Variants of a minibinder against SulA

Our target was the cell division inhibitor SulA: MLIEHSSSQLMAINFESPFQQVLQQQRLLLKSLNKAKKWQLWLSDRPMLKRSWVNIAGLDKQKVVHLSNLKNENLISTIEKALKSKTCSYIVACINDLNEQDKLRIEQAVSISDTCLLLVHDEPTQQTVQYH

Our starting minibinder was: MTKAELEALFDDDSNAFVDAVFAMMAYMARVPESGNLDEPSTAEYEFEINGQTVTVLIDVDLVEEDGETYIKAKLRAEDLSPDDYTFYKVVVQ

Co-folded model of the target and the binder:
């Protein structure tokens, strides 16, 4: 199981949403993680996921679920349940600032799950992301 | 109950919120892929929030957007007509 947080060179590429960037940069990984009869779960508060972006990435739309308008606690709790439920091929979650307790909750849930979780920043940053 | 009251209950009990979301996803998974969602359908889901038994409705409909059809689900309080209902909504695409 892998938590990835890729840095973005947004100055060279304009994206309407962090999810559009993930679909362009990680499409081969997401396709390789896809499992029959399991959801491809996308979680956010505000960032959108457009179906046209999913099509361009070549993903199977019929199992793509986007849950939006998730406040921070609901977002964290949904991640935890999705990791434990084994109903998802992968989870892509767009997050803002996480406090230390929320980071530990996610790390603990990831450590006991076979499901891949991709955490994505809501805003562009210039920080280098540590790859695992 | 009102949309605001349901939202306040879910803000107070995120486990109940998540259980309702996963009930909605399980309901959507049972909708036939054969395209036989000819009409909107509604399921009931009961759960406890802060010691209260709450019933929510899960509405599932086919929606066309940008020339593509997808399943959209909404979660709302039980006691309203379709004209009054849209109080709490989790967008599922």

All the structures and effects I describe came from computational prediction, not measurement, and real binding may differ.

The first mutant, F22E with V91N, seemed to diminish predicted affinity sharply. In the binder's second helix, F22 had rested against target K81 and A82, while V91, in its fourth strand, only grazed target H66. The mutant could not be placed reliably, so I can only suspect that a charge was a poor substitute for the ring.

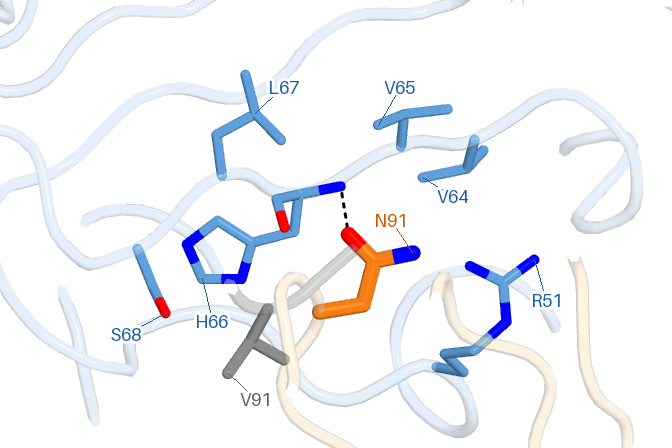
Here is V91N near target V65, H66 and L67, with the old side chain gray, the new one orange and target residues blue. The close-ups each come from a single predicted structure, whose polar contacts are dashed; the text counts only contacts that most of the models share.

Set against the start, the modelled affinity of the F17E, E68F and Q93M mutant came out far behind. Binder F17, also in the second helix, had packed against target L70 and N74, whereas the other two residues merely brushed target R51. No dependable pose emerged, but losing that hydrophobic packing was a plausible cause.

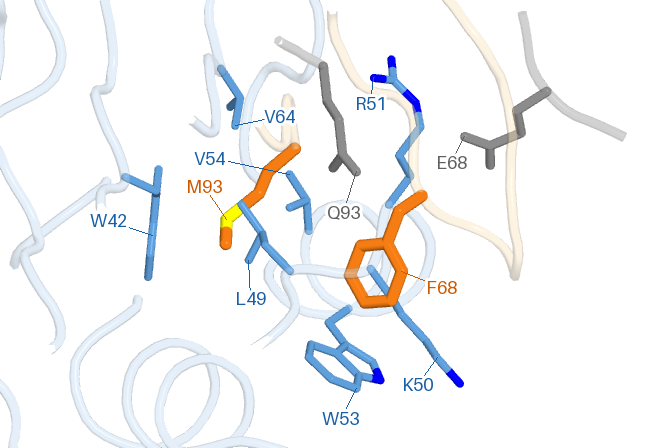
Q93M and E68F are laid onto the earlier pose, near target L49, K50 and R51.

The predicted effect of S14P with V18T on binding was detrimental. Binder S14 had hydrogen bonded to target E73 and S77, and binder V18 had leaned on target S77, T78 and K81. The new arrangement was uncertain, though proline lacks serine's hydroxyl and threonine makes a greasy contact more polar.

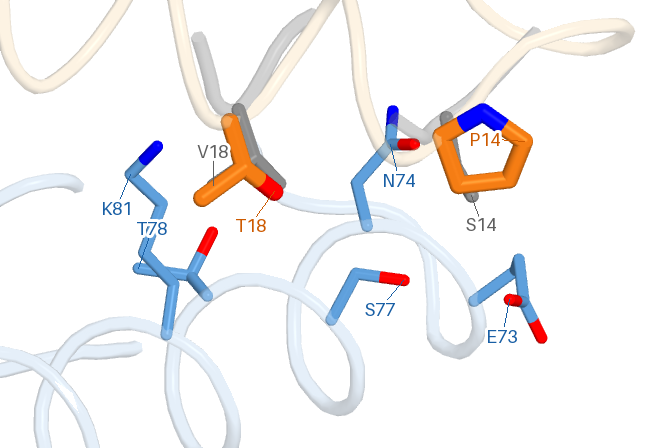
V18T and S14P appear beside target E73, S77, T78 and K81.

F10N, A29I and Q93N together appeared to weaken computed affinity greatly. Binder A29 had sat against target W39, while binder F10 and Q93 hardly reached SulA. Isoleucine may have fitted poorly there, but without a trustworthy pose the cause stayed open.

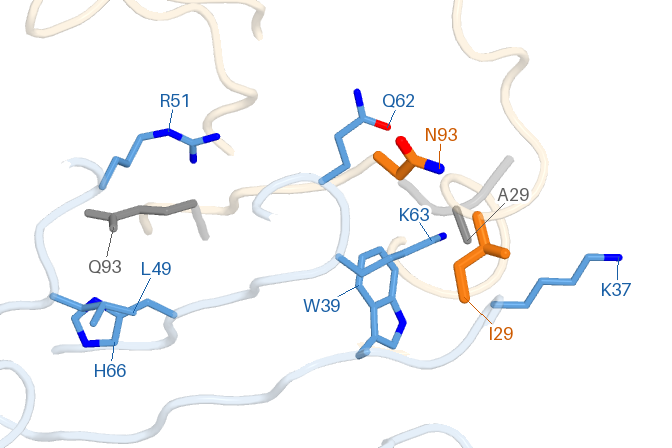
Q93N and A29I are laid onto the earlier pose, near target W39, R51 and K63.

With F17H and A29E, predicted affinity fell far behind the start. These mutations altered the binder's contacts with target L70 and N74 and with target W39, respectively, and no convincing complex formed. Either could have been responsible, and the start remained the best design so far.

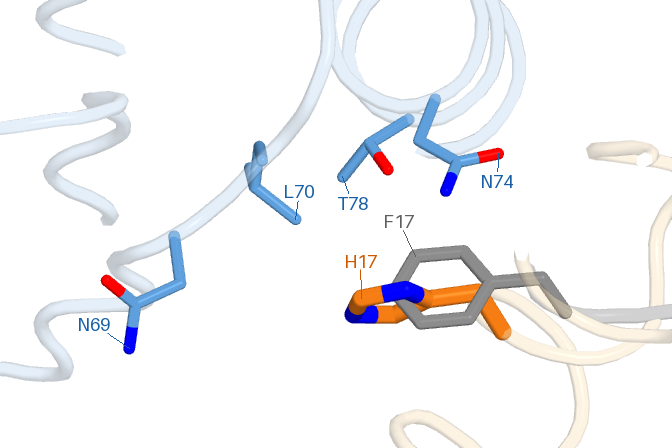
F17H is laid onto the earlier pose, beside target L70 and N74.

The expected effect of A29E, F87N and K89E on binding was strongly favorable. Binder E29 still packed against target W39, but added a hydrogen bond to it and a salt bridge to target K63. In a binder loop, N87 gained a backbone hydrogen bond to target S68 and contact with target N69, where phenylalanine had made no lasting contact. Binder E89 only skimmed the target, and binder D19 lost its salt bridge to target K81. The new polar bonds probably helped, which also suggested F17H had been the previous mutant's problem. All three mutations were carried forward.

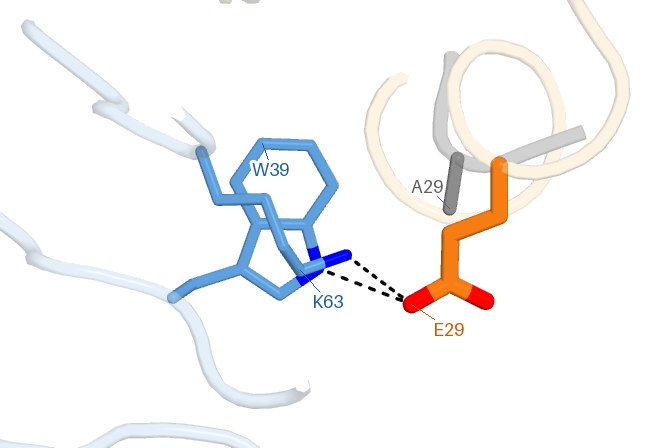
A29E is shown with target W39 and K63.

On that background, N87S with V90L seemed to enhance predicted affinity. The backbone hydrogen bond from binder position 87 moved from target S68 to N69. In the binder's fourth strand, V90 had touched target W39 and V65, and the longer leucine touched V65 and L67, perhaps suiting that hydrophobic strand better. Binder Q93 also gained a backbone hydrogen bond to target R51. Both mutations were kept.

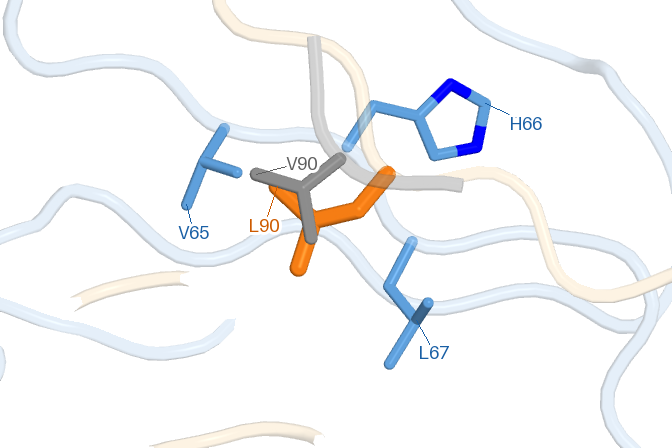
V90L appears by target V65, H66 and L67, with the old binder laid onto the new pose.

The computed affinity of the F10L and D11E mutant came out about even with the best design so far. In the binder's first helix, position 10 still just grazed target N74, and glutamate preserved aspartate's salt bridge to target K71. Neither mutation was retained.

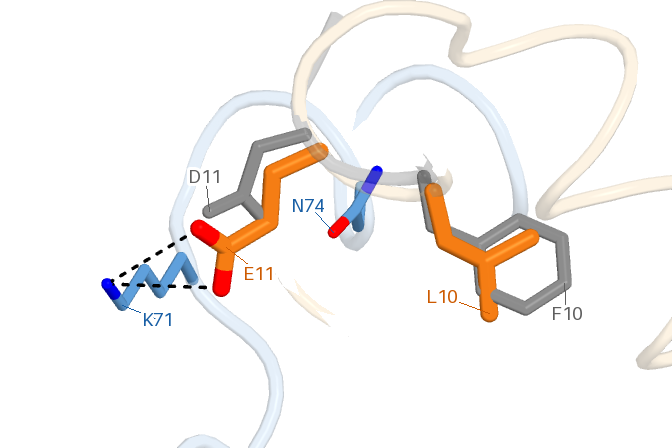
D11E and F10L are shown near target K71 and N74.

The effect of F17Q with E68Y on modelled binding was severely detrimental. Binder Q17 traded packing against target L70 and N74 for a hydrogen bond to N74. In the binder's third strand, tyrosine gave up the salt bridge that E68 by now made with target R51. Either loss could have mattered, and the pair was dropped.

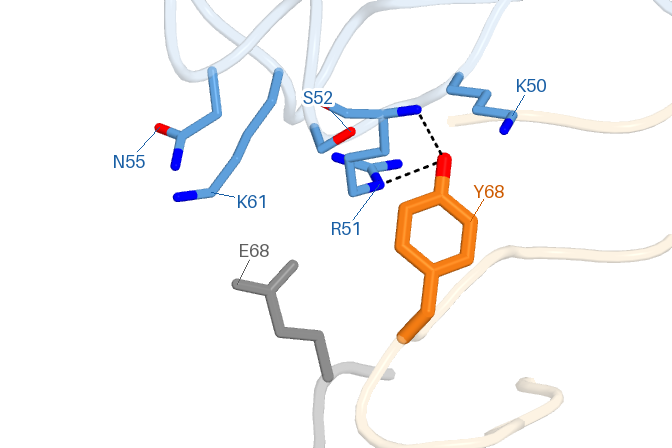
E68Y appears beside target K50, R51 and S52.

M28R with L90V seemed to cut predicted affinity heavily and was also dropped. Binder position 28 was at the margin of the interface before and after, while the shorter V90 scarcely reached target V65 and L67. Looser packing was one possible cause, and the added positive charge another.

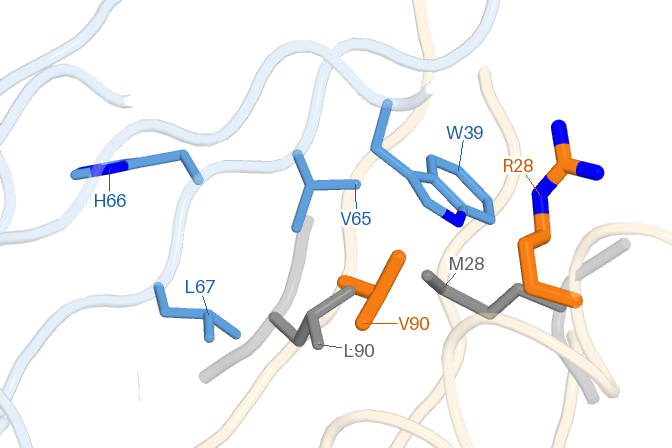
L90V and M28R are shown with target W39, V65 and L67.

For V18N with L90V, expected affinity came out far behind the best design so far. Binder N18 hydrogen bonded to target S77 and T78, where valine had packed, and binder S14 lost its bonds to target E73 and S77. Binder V90 touched target W39 in place of L67, and neighboring binder E89 lost a backbone bond to target S68. The new polar contacts apparently did not repay those losses.

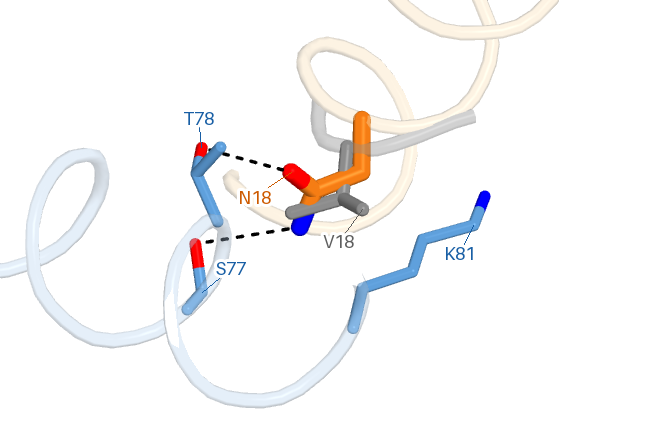
V18N appears beside target S77, T78 and K81.

The predicted effect of E29H with E33M on binding was roughly neutral. Binder H29 both packed against target W39 and hydrogen bonded to it, as glutamate had. Binder M33 gave up a hydrogen bond to target Q62, seemingly at little cost. Neither mutation went forward.

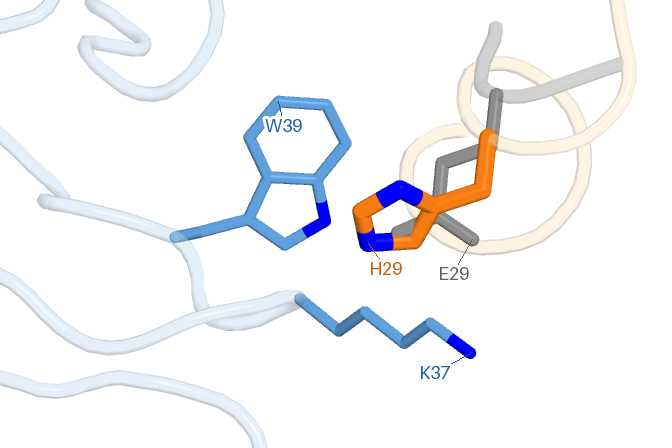
E29H is shown with target K37 and W39.

M28T with P32I appeared to improve computed affinity. The contacts did not explain this, since neither new residue steadily touched SulA, and binder L90 even lost contact with target L67. Both positions lay in the binder's second helix, so removing a proline may have steadied it. This became the best design so far.

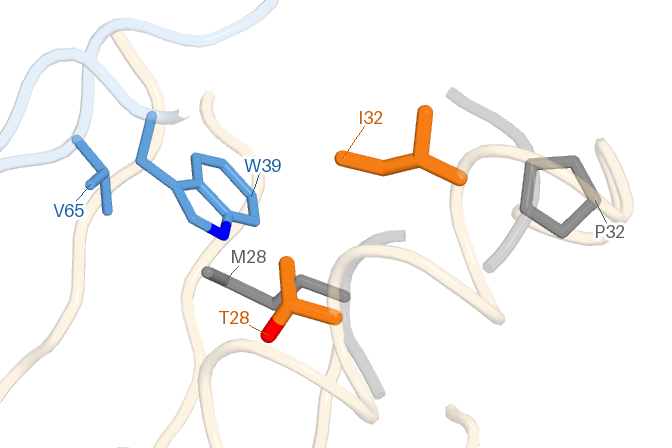
M28T and P32I are drawn with target W39 and V65.

The modelled affinity of the F22W, M25V and E89W mutant trailed that design by a wide margin. Binder W22 kept contact with target K81, A82 and S85, and binder W89 kept its backbone bond to target S68. Binder V25, however, reached only target W39, where methionine had also reached L41. That lost reach may have mattered, as may the bulk of two tryptophans.

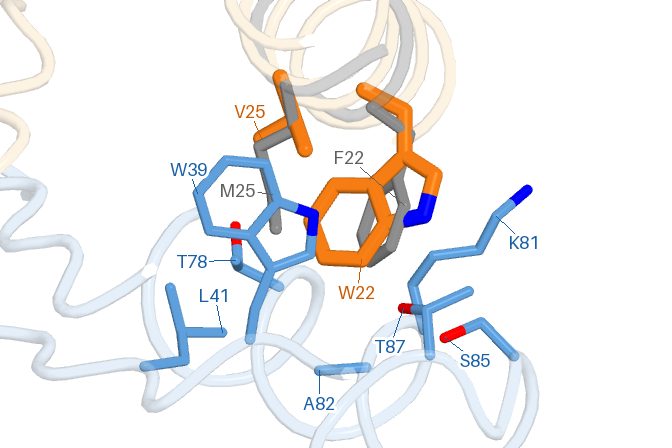
F22W and M25V appear near target W39, L41, K81, A82 and S85.

The expected effect of F17G, F22D and T69W on binding was strongly detrimental. Binder G17 had no side chain to lay against target L70. Binder D22 formed a salt bridge with target K81 but left A82 and S85, while binder W69 preserved a backbone bond to target R51. A charge pair was apparently no replacement for two aromatic rings.

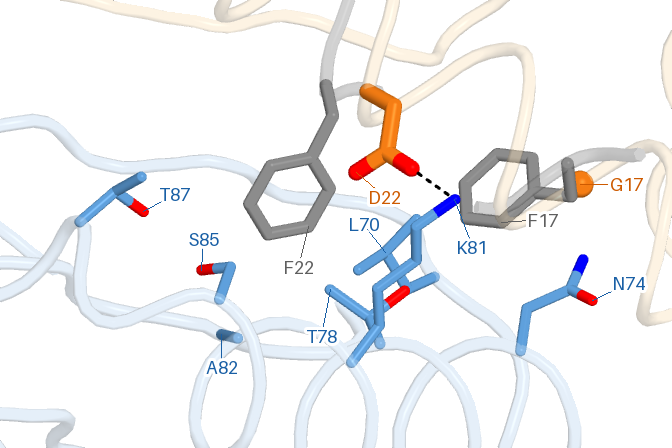
F22D and F17G are shown with target L70, N74, K81 and A82.

S14Y, F22N and T69F seemed to lower predicted affinity drastically, and the binder shifted on the target. Its Y14 left target E73 and S77 for K81 and S85, where binder F22 had been. Its N22 only brushed target W39, and its F69 lost the backbone bond to target R51. Perhaps the tyrosine took over the vacated patch and displaced the helix.

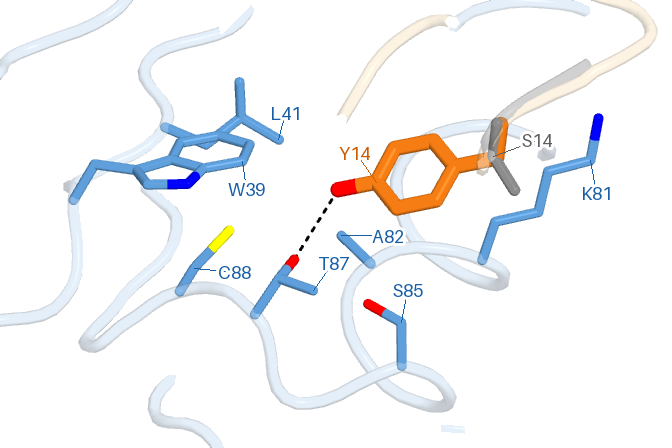
S14Y appears near target K81, A82 and S85, with the old binder laid onto the new pose.

With D11M, E68D and L90H, computed affinity finished far behind the best design so far. Binder M11 lost the salt bridge to target K71, whereas binder D68 kept the one to target R51. Binder H90 still touched target V65, but its neighbors E89 and V91 lost their backbone bonds to target S68 and H66. I suspect the more polar histidine disturbed the pairing of the strands.

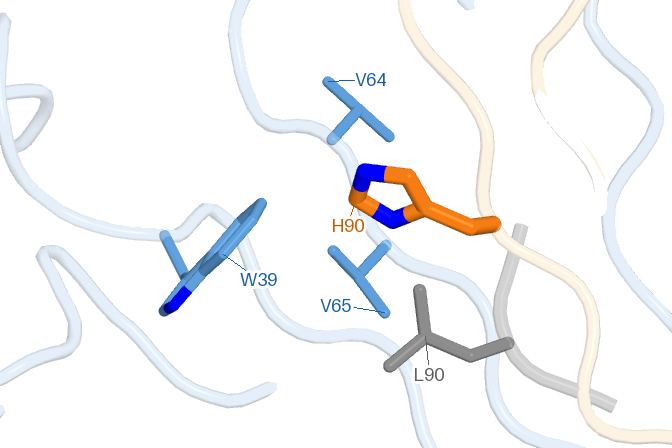
L90H appears near target W39, V64 and V65, with the old binder laid onto the new pose.

The modelled effect of D11Q, T69Y and E89M on binding was about neutral. Binder Q11 let go of target K71, and binder Y69 kept the backbone bond to target R51. Binder M89 exchanged its backbone bond to target S68 for packing against target V65 and L67. The lost bonds were presumably dispensable or compensated, and these mutations were not kept.

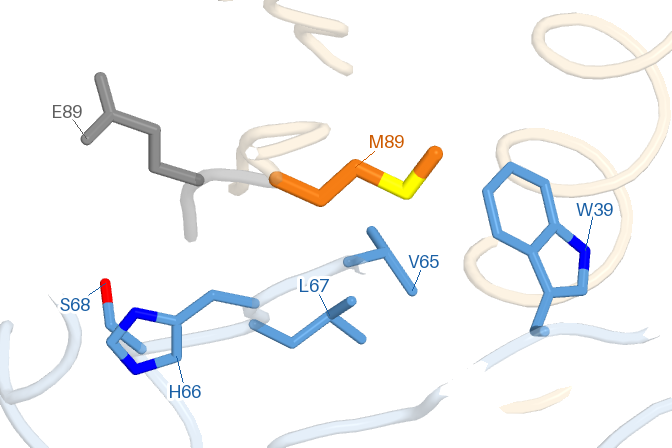
E89M is shown beside target V65, L67 and S68.

F17V with F22L seemed to diminish predicted affinity greatly. Binder V17 left target N74 and hardly reached L70, while binder L22 held target S85 but left K81 and A82. The salt bridge from binder E68 to target R51 also disappeared. Both replacements were hydrophobic, so size and shape probably counted too.

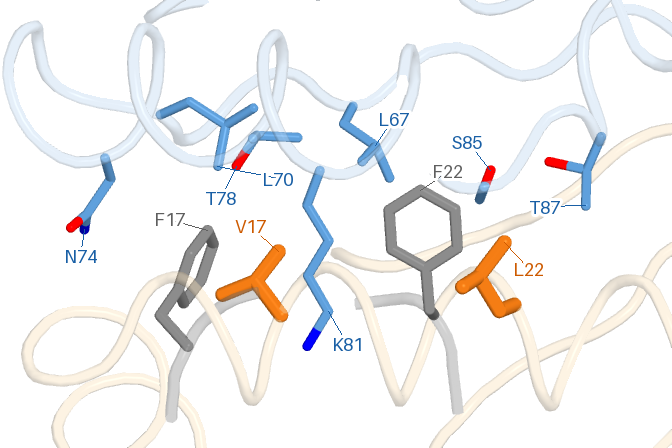
F22L and F17V appear with target L70, N74, K81 and S85.

The best design overall was therefore the one that gained M28T and P32I, and its predicted binding was far better than the start's. It also carried A29E, F87S, K89E and V90L, and its interface was modelled with confidence. Its sequence was: MTKAELEALFDDDSNAFVDAVFAMMAYTERVIESGNLDEPSTAEYEFEINGQTVTVLIDVDLVEEDGETYIKAKLRAEDLSPDDYTSYELVVQ

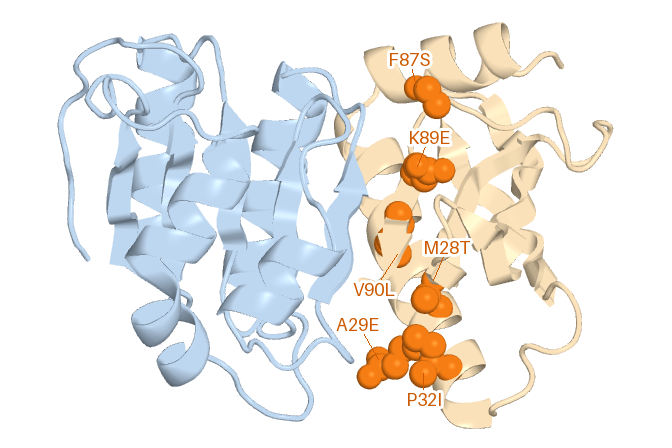
The whole final complex has the target in pale blue, the binder in pale orange and the side chains that differ from the start as orange spheres.

So what did SulA want from a binder? Because mutations always came in groups, preferences at single positions remained inferences. Along the binder's second helix, the predictions favored phenylalanine at 17, against target L70 and N74, and at 22, against target K81, A82 and S85. They also favored a small hydrogen bonding serine at binder position 14, a nonpolar valine at 18, and a long methionine at 25 reaching target W39 and L41. At binder position 29, either glutamate or histidine could both pack against and hydrogen bond to target W39.

The predictions also favored pairing the binder's fourth strand and tail, backbone to backbone, with target V64, H66 and S68. That went with leucine at binder position 90, against target V65, and glutamate at binder position 68, facing target R51. Binder positions 10, 11 and 33 looked more forgiving. The things to avoid, in these models, were replacing either interface phenylalanine, even with another hydrophobic residue, putting polar side chains at binder positions 18 or 90, shortening that leucine, and possibly leaving a proline in the second helix.